# Fitting a helical minibinder to a charged aldolase surface

How do you grip a surface where a few hydrophobic side chains sit among lysines, carboxylates and polar loops? Water already serves the charged groups well, so a binder must compensate for the hydration it displaces. That is the problem at this site on the bifunctional 2-keto-4-hydroxyglutarate aldolase/2-keto-3-deoxy-6-phosphogluconate aldolase from the Terrabacteria group.

Target sequence: MIKNTVCRKIKECGIVAVIRAQNEASALKIADACYQGGIDAIEITFTVSGAAQVIRRLSELYSNSSMIIGAGSVIDVPTAHEAIDAGATFVVGPGFDPDVQHYCKEQKIPYIPGCFTVTEMMQAMKSGVEIIKLFPGSLAGPDYVKAVRGPLPTIQLMPTGGVSLDNLQAWFDSGVIAVGVGGEITAPAKTNDYDAVKKRAEVFVSRIKKIRQG

Starting binder, 64 residues with two main helices: MSREALDRLIRLVNRIHRAYRLRRRAIEAEAKRNGTEGSPGFRRKMRALERWVEATDREVERAA

Folding the sequences together gives this model.
């Protein structure tokens, strides 16, 4: 049950840090800052070349830890194959591709597709997808999650895009199982301030714990 | 399940995934050396690796 354990970890963490890897050195420092801040789930986006090498290096460095390392922006099977071969234990896409789902299912790796409409969500759920990225989250908002959960009460949504400390309570009140966060955590890396990345990670983790305690 | 128990399972998952990748690379490297990429023999080895993953998945289930 490797797939189920990774999905449980994402839900337990409540947050996935989205890292846009421009180079290996920066990606490693951001990942370490997130991990030290208490975020045990990261996704390395395939928006630039070199993402596979970053994943490979991270999977080696964290192979004996509780960190899970995923790939983001995966839009086709060759990219999913490259990511999993490099060491990704979950695959995130901006949309739902049934061929990518089929491939990930065969590899026993969770696929977390981006969906916006109810039809896309229903298609993903029917294919065996457990966690769905609500994307773009900034366009949807927490009230959209409440509306979707009416007819789909068991749906497990992770909004990505526009998630901040200011709206985090509202997101979790709407019934999401986790959030994806990028620049709100990683932006200080642009000026090499990895201590600030760690501190932001700590604040998000602490806030999620408080929200979940009730 | 406690956070600590889940983290132990994740470490096991990470080790298994790493072992799978190493075995897959070894099969692929052998096929490349022998010019047998995509052959029936190569495909049999890949299917055996899939069976190994299924058996190992049961082990993870017992640890949970």
């Amino acid at each position: 049950m490797i797939k189920n354990t990774v999905c449980r970890k994402i839900k337990e963490c409540g947050i996935v840090a989205v890292i846009r890897a421009q180079n290996e050195a920066s990606a490693l420092k951001i990942a370490d800052a997130c991990y030290q801040g208490g975020i045990d789930a990261i996704e390395i986006t395939f928006t630039v070349s070199g993402a596979a090498q970053v994943i490979r290096r991270l999977s080696e460095l964290y192979s004996n830890s509780s960190m899970i390392i995923g790939a983001g922006s995966v839009i086709d099977v060759p990219t999913a194959h490259e990511a999993i071969d490099a060491g990704a234990t979950f695959v995130v896409g901006p949309g739902f591709d049934p061929d990518v789902q089929h491939y990930c299912k065969e590899q026993k790796i969770p696929y977390i597709p981006g969906c916006f409409t109810v039809t896309e969500m229903m298609q993903a759920m029917k294919s065996g997808v457990e966690i769905i990225k609500l994307f773009p989250g900034s366009l949807a908002g927490p009230d959209y999650v409440k509306a979707v959960r009416g007819p789909l009460p068991t749906i497990q949504l992770m909004p990505t895009g526009g998630v901040s400390l200011d709206n985090l309570q509202a997101w979790f009140d709407s019934g999401v199982i986790a959030v994806g966060v990028g620049g709100e955590i990683t932006a200080p890396a642009k000026t090499n301030d990895y201590d600030a990345v760690k501190k932001r990670a700590e604040v998000f983790v602490s806030r999620i714990k408080k929200i979940r305690q009730g | 399940m406690s956070r600590e128990a889940l983290d132990r399972l994740i470490r096991l998952v990470n080790r298994i995934h790493r072992a799978y990748r190493l075995r897959r690379r070894a099969i692929e490297a052998e096929a490349k050396r022998n010019g047998t990429e995509g052959s029936p023999g190569f495909r049999r080895k890949m299917r055996a690796l899939e069976r190994w993953v299924e058996a190992t998945d049961r082990e993870v289930e017992r640890a949970a």

All structures and effects on binding here are computed rather than measured. Substitutions are always in the binder, and each round is compared with the parent sequence, meaning the best design so far.

## Round 1: D7E/V53Q

Our model estimates that D7E/V53Q leaves binding about the same. On helix 1, Glu7 still touches target Ser66 but loses the salt bridge to target Lys9. On helix 2, Gln53 only grazes target Lys108, where valine packs. Neither loss seems costly, and the parent sequence stays.

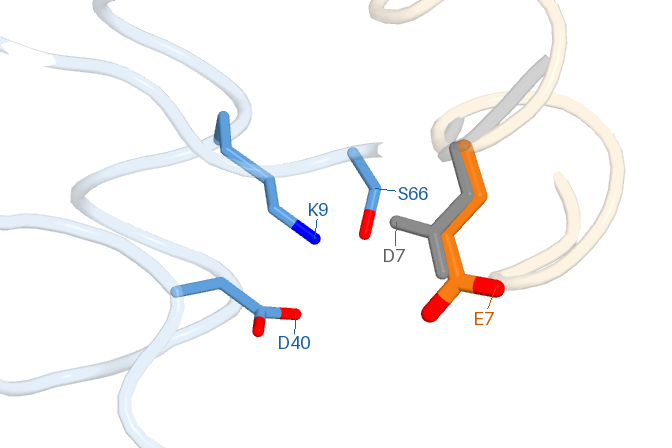
D7E, with the old side chain gray, the new one orange, and target Lys9, Asp40 and Ser66 blue. Only one of the repeated predictions is pictured each time, with dashes for its possible hydrogen bonds; the text follows the consensus of the predictions, so the two can differ.

## Round 2: N14Y/D57E

N14Y/D57E is predicted to be strongly unfavorable for binding. In the parent sequence, Asn14 hydrogen-bonds to the target backbone at Ser65 and Met67, and helix 2's Asp57 does so at target Met1. The variant cannot be placed reliably, leaving the cause open, and is dropped.

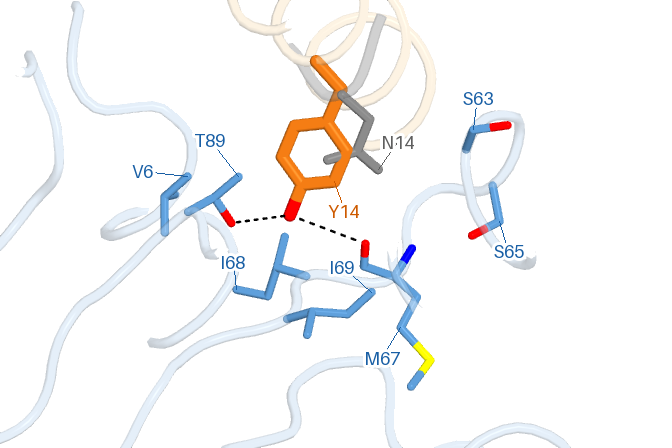
N14Y near target Val6, Ser65, Met67, Ile68 and Thr89.

## Round 3: R11K/V13N

With R11K/V13N, the binder may well bind much as before, according to the prediction. Lys11 keeps target Ser65 but releases Asn64. Asn13 trades valine's contact with target Thr5 for target Met1 and a hydrogen bond to the backbone of target Ile2. These exchanges may cancel, and neither substitution is kept.

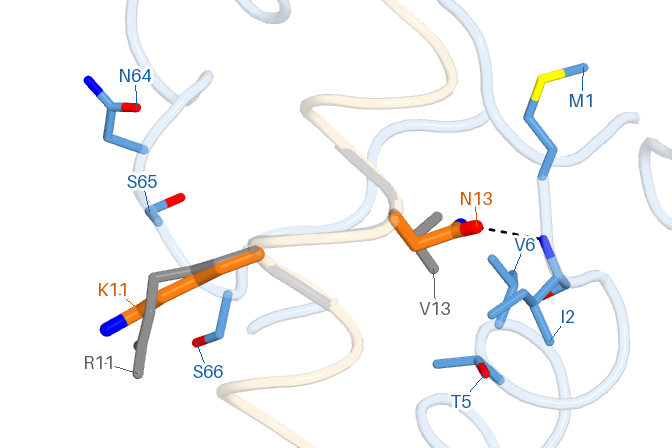
V13N and R11K near target Met1, Ile2, Thr5, Asn64 and Ser65.

## Round 4: I10M/H17V

Assessed for binding, I10M/H17V is predicted to roughly match the parent sequence. Met10 covers the same target patch as isoleucine (Thr5, Val6, Lys9, Ser66 and Ile68), suggesting that either hydrophobic shape fits. Val17 retains target Thr89 but cannot make histidine's hydrogen bond to the target's Ala88 backbone. Neither is adopted.

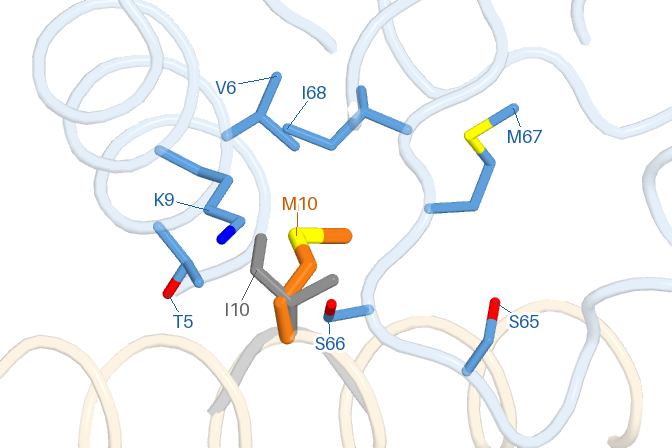
I10M near target Thr5, Val6, Lys9, Ser66 and Ile68.

## Round 5: R3K/R11P

Introduce R3K/R11P and you get an improvement in predicted binding. Lys3 loses arginine's salt bridge to target Asp40 but also its proximity to target Lys209, possibly easing repulsion. Pro11 keeps the packing against target Asn64 and Ser65, although proline usually strains a helix. Nearby, binder Arg15 gains a hydrogen bond to target Asn64, while binder Asn14 loses its bonds to the target backbone. Both substitutions carry forward, their separate effects unknown.

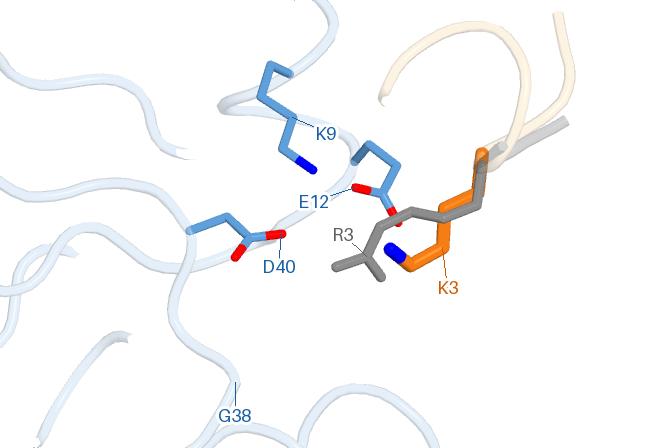
R3K near target Lys9, Glu12, Gly38 and Asp40.

## Round 6: I16D/Y20D

Predicted affinity for I16D/Y20D: a steep decline from the parent sequence. Binder Ile16 has no stable target contact, while Tyr20 lies against target Lys108. No dependable complex emerges for the variant, which is discarded. Aspartate favors helices poorly, so the pair may destabilize helix 1.

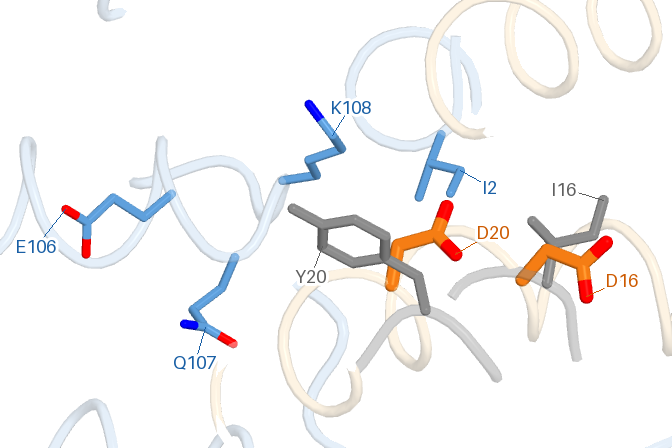
Y20D and I16D overlaid on the parent sequence's pose, with target Ile2, Glu106, Gln107 and Lys108.

## Round 7: V13L/Y20E

Our model estimates that V13L/Y20E greatly diminishes binding. Leu13 adds target Ile2 to valine's contact with target Thr5, but Glu20 finds no lasting partner. Target Lys108 loses the tyrosine, its contact with binder Val53 and its salt bridge to binder Glu50. An opposite charge apparently cannot replace the ring, and the pair is dropped.

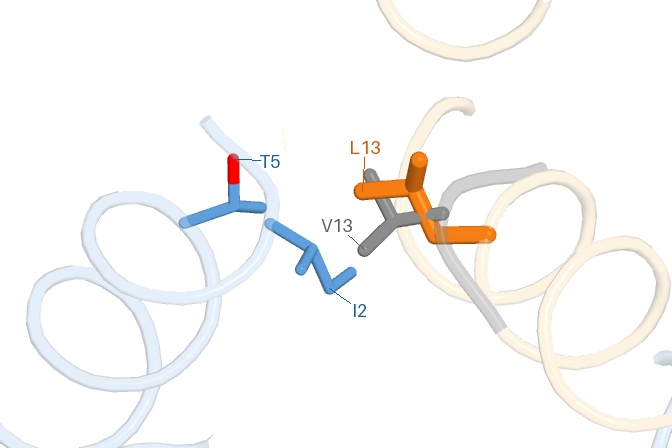
V13L near target Ile2 and Thr5.

## Round 8: P11E/V60Y

P11E/V60Y is computed to be unfavorable for binding. Glu11 holds target Ser65 but loses Asn64, and helix 2's Tyr60, like valine, makes no consistent contact. Binder Glu50 and Val53 again disengage from target Lys108, so the cost may be indirect. The parent sequence stands.

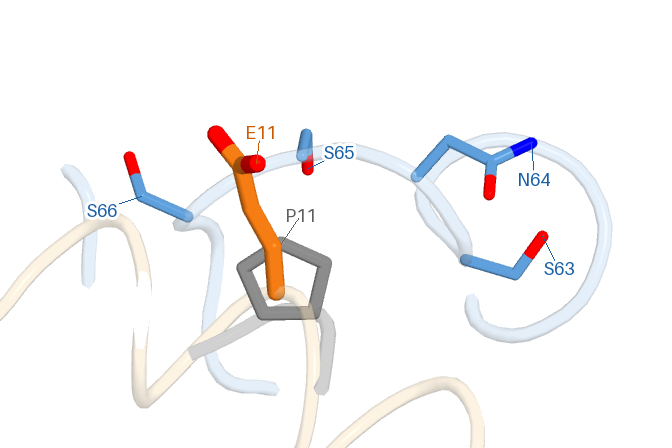
P11E near target Ser63, Asn64, Ser65 and Ser66.

## Round 9: N14F/D57E

With N14F/D57E, the binder is expected to bind more avidly. Where Asn14 only skims the surface, Phe14 settles against target Val6, Ile68 and Thr89, a largely nonpolar patch. The longer Glu57 reaches target Ile2 and Lys3, whereas Asp57 in this parent sequence has no steady partner. Both are kept. Since round 2 also includes D57E, Tyr14 becomes the suspect there, though the backgrounds differ.

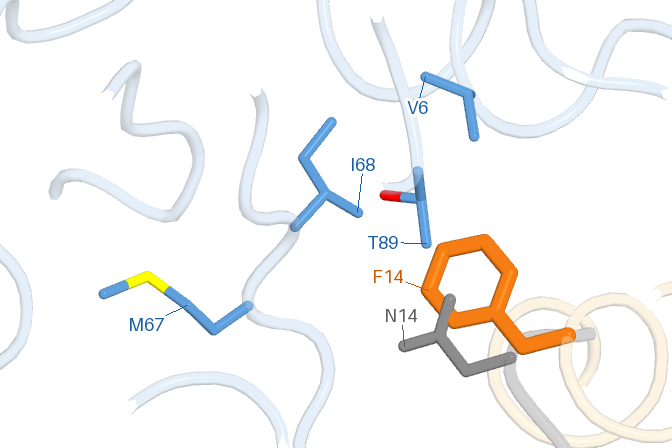
N14F near target Val6, Met67, Ile68 and Thr89.

## Round 10: Y20F/R24N

In modelled binding, Y20F/R24N is weaker than the parent sequence. Phe20 still meets target Lys108 but loses tyrosine's hydrogen bond to the target's Glu106 backbone. The short, neutral Asn24 gives up arginine's salt bridge to that same glutamate. Either loss could matter, and neither substitution stays.

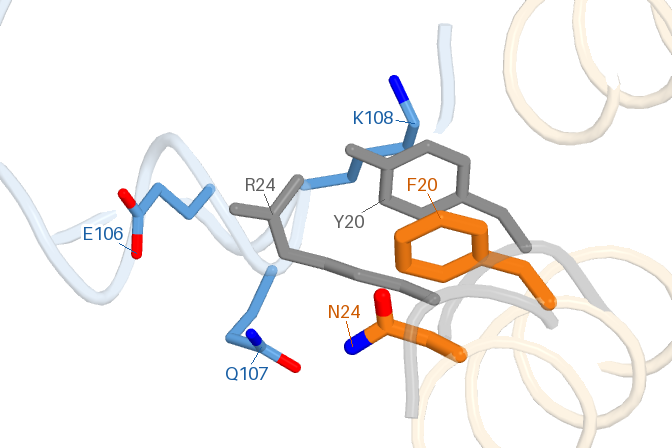
Y20F and R24N near target Glu106, Gln107 and Lys108.

## Round 11: L6D/Y20R

Introduce L6D/Y20R and predicted binding falls sharply. Binder Leu6 normally rests among target Thr5, Arg8, Lys9 and Glu12, and Tyr20 against target Lys108. The variant has no trustworthy placement and is discarded. Losing nonpolar cover for the carbon stems of these charged side chains is a plausible cause.

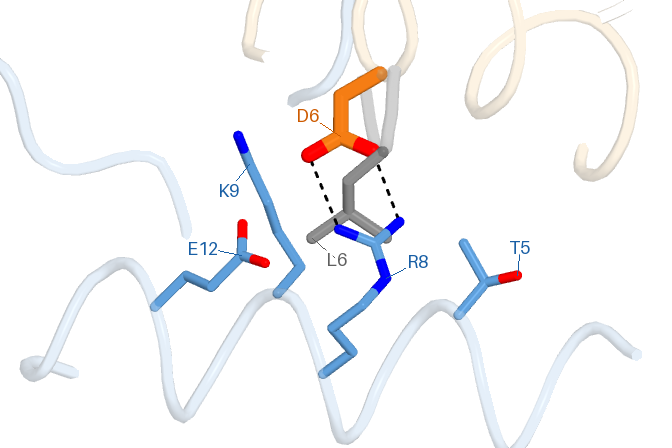
L6D near target Thr5, Arg8, Lys9 and Glu12.

## Round 12: D7Y/E57F

Computed affinity for D7Y/E57F: far below the parent sequence. Binder Asp7 pairs with target Lys9, and Glu57 lies against target Ile2 and Lys3. Bulky neutral rings may suit these lysine-flanked spots poorly, but the variant's binding geometry is too uncertain to tell. Both acids stay.

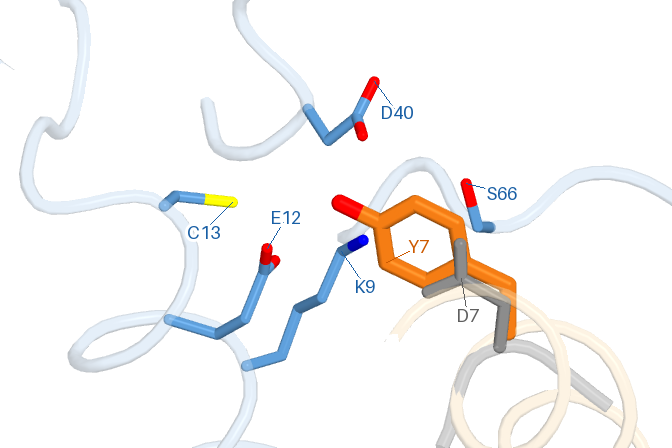
D7Y overlaid on the parent sequence's pose, with target Lys9, Glu12, Asp40 and Ser66.

## Round 13: D7L/V53E

Our model estimates that D7L/V53E severely weakens binding. Leu7 cannot form aspartate's salt bridge and only brushes target Lys9 and Ser66, while binder Leu6 and Ile10 also lose packing. Glu53 contacts target Lys108 more fully than valine does, so position 7 looks the likelier cause. The pair is rejected.

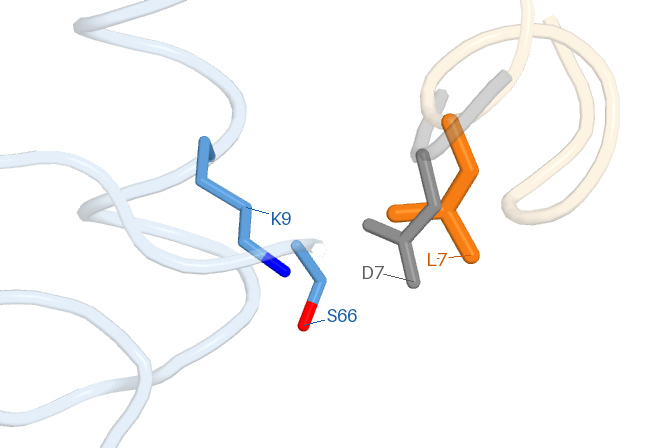
D7L near target Lys9 and Ser66.

## Round 14: R18F/E61Q

R18F/E61Q is predicted to be highly unfavorable for binding. Position 18 on helix 1 has no stable target contact with either side chain, and Gln61 on helix 2 touches target Met1 as glutamate does. The contacts do not explain the drop. Neither is retained.

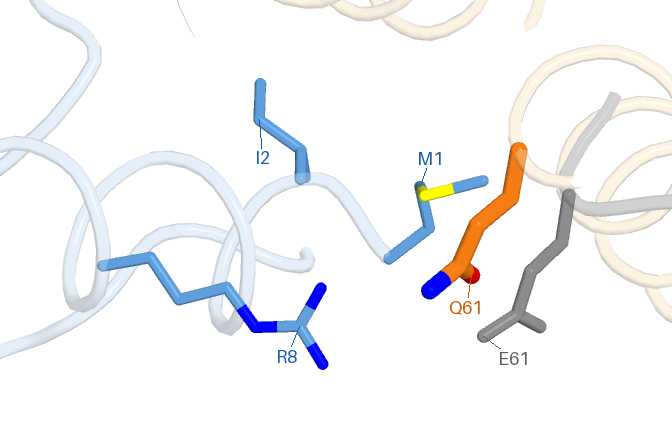
E61Q near target Met1, Ile2 and Arg8.

## Round 15: M1S/R25Y

With M1S/R25Y, the binder is expected to bind about as before. Ser1 loses methionine's glancing contact with target Arg8, and Tyr25 loses arginine's salt bridge to target Asp85. That bridge seems dispensable, but the parent sequence remains.

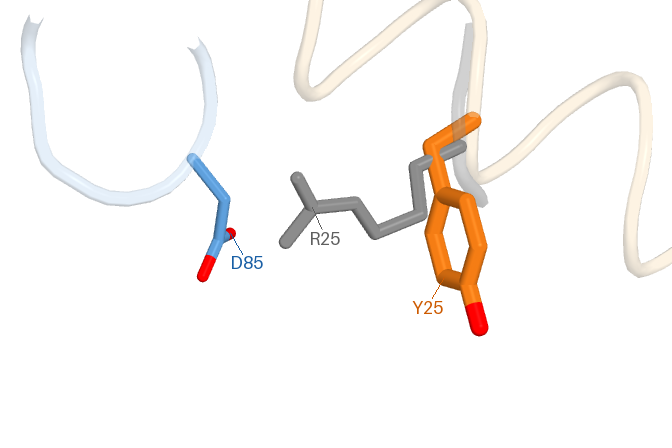
R25Y near target Asp85.

## Round 16: F14N/H17Y

Assessed for binding, F14N/H17Y is predicted to be stronger than the parent sequence. Restoring Asn14 gives up phenylalanine's packing, leaving faint contact with target Val6 and Thr89. The larger Tyr17 keeps histidine's contact with target Lys108 and adds target Lys3, while binder Arg21 gains target Ile109. A ring against lysine stems may outweigh the lost packing, though neither substitution is tested alone. Both carry forward.

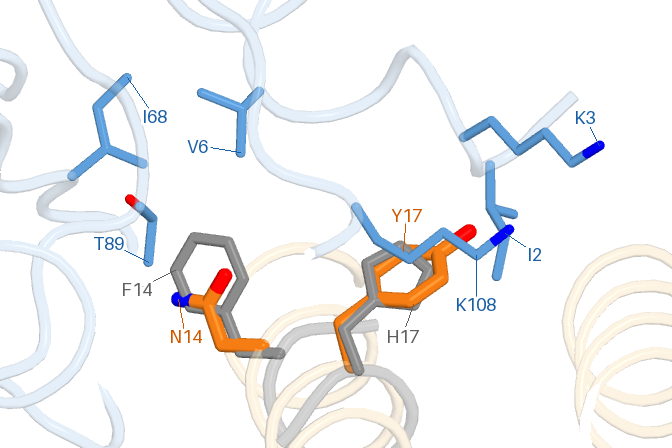
F14N and H17Y near target Lys3, Val6, Ile68, Thr89 and Lys108.

## Round 17: E50W/E57M

Introduce E50W/E57M and you get a large decline in predicted binding. Helix 2 loses Glu50, which pairs with target Lys108, and Glu57, which lies against target Ile2 and Lys3. Without a credible model of the complex, lost charge complementarity is only a guess. The pair is dropped.

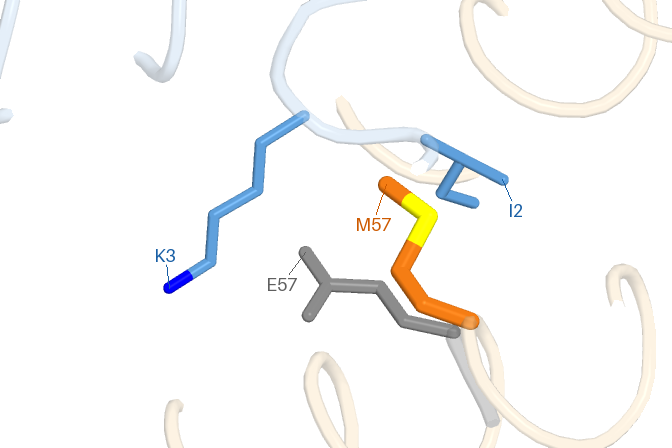
E57M overlaid on the parent sequence's pose, with target Ile2 and Lys3.

## Round 18: L6V/E50I

Predicted affinity for L6V/E50I: a large fall from the parent sequence. The shorter Val6 keeps target Lys9 but no longer reaches target Arg8 or Glu12. Ile50 replaces the salt bridge to target Lys108 with marginal contact. Both losses may contribute, and neither substitution is kept.

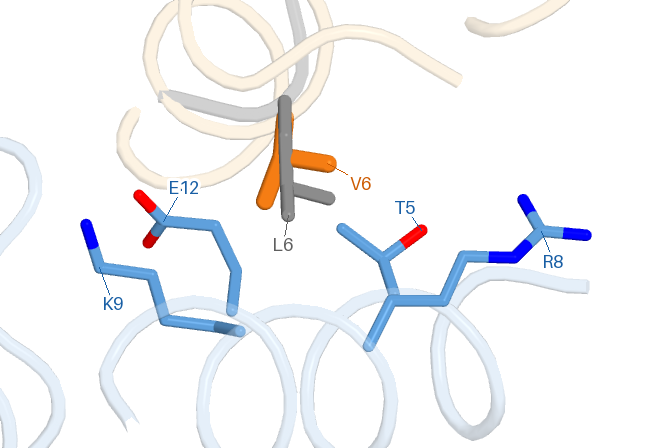
L6V near target Thr5, Arg8, Lys9 and Glu12.

## The resulting design

The best design comes from round 16 and is predicted to bind far better than the start, with a confidently modelled interface. It carries R3K/R11P/H17Y/D57E, with position 14 back at asparagine.

Final sequence: MSKEALDRLIPLVNRIYRAYRLRRRAIEAEAKRNGTEGSPGFRRKMRALERWVEATEREVERAA

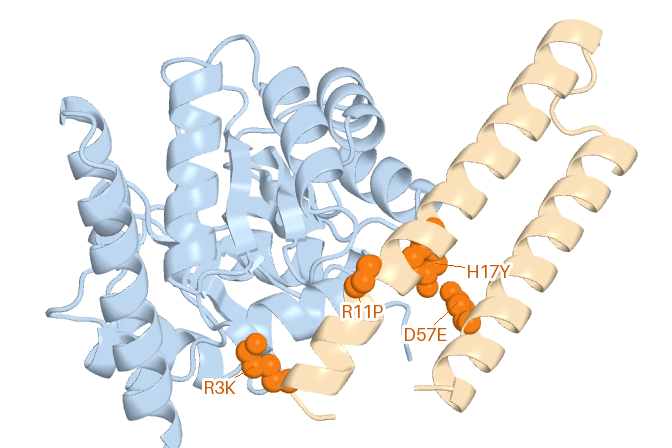
The final complex, with the target pale blue, the binder pale orange and side chains that differ from the start as orange spheres.

## What this target wants from a binder

The predictions favor packing against the stems of the target's charged side chains while pairing with selected charged tips. Because substitutions come in pairs, each positional preference is an inference.

Early in helix 1, they favor Leu6 across target Arg8, Lys9 and Glu12, an acid at position 7 near target Lys9, and isoleucine or methionine at position 10. Lys3 and Pro11 are favored together. Further along, they favor Tyr17 and Tyr20 against target Lys108, and Arg24 opposite target Glu106. On helix 2, they favor Glu50 paired with target Lys108, and Glu57 and Glu61 along the target's N-terminus.

Position 14 accommodates asparagine or phenylalanine, depending on its neighbors, and positions 1 and 25 look permissive. The predictions argue against shortening Leu6, putting a charge at position 20, or replacing the acids at 7, 50 and 57 with hydrophobic residues.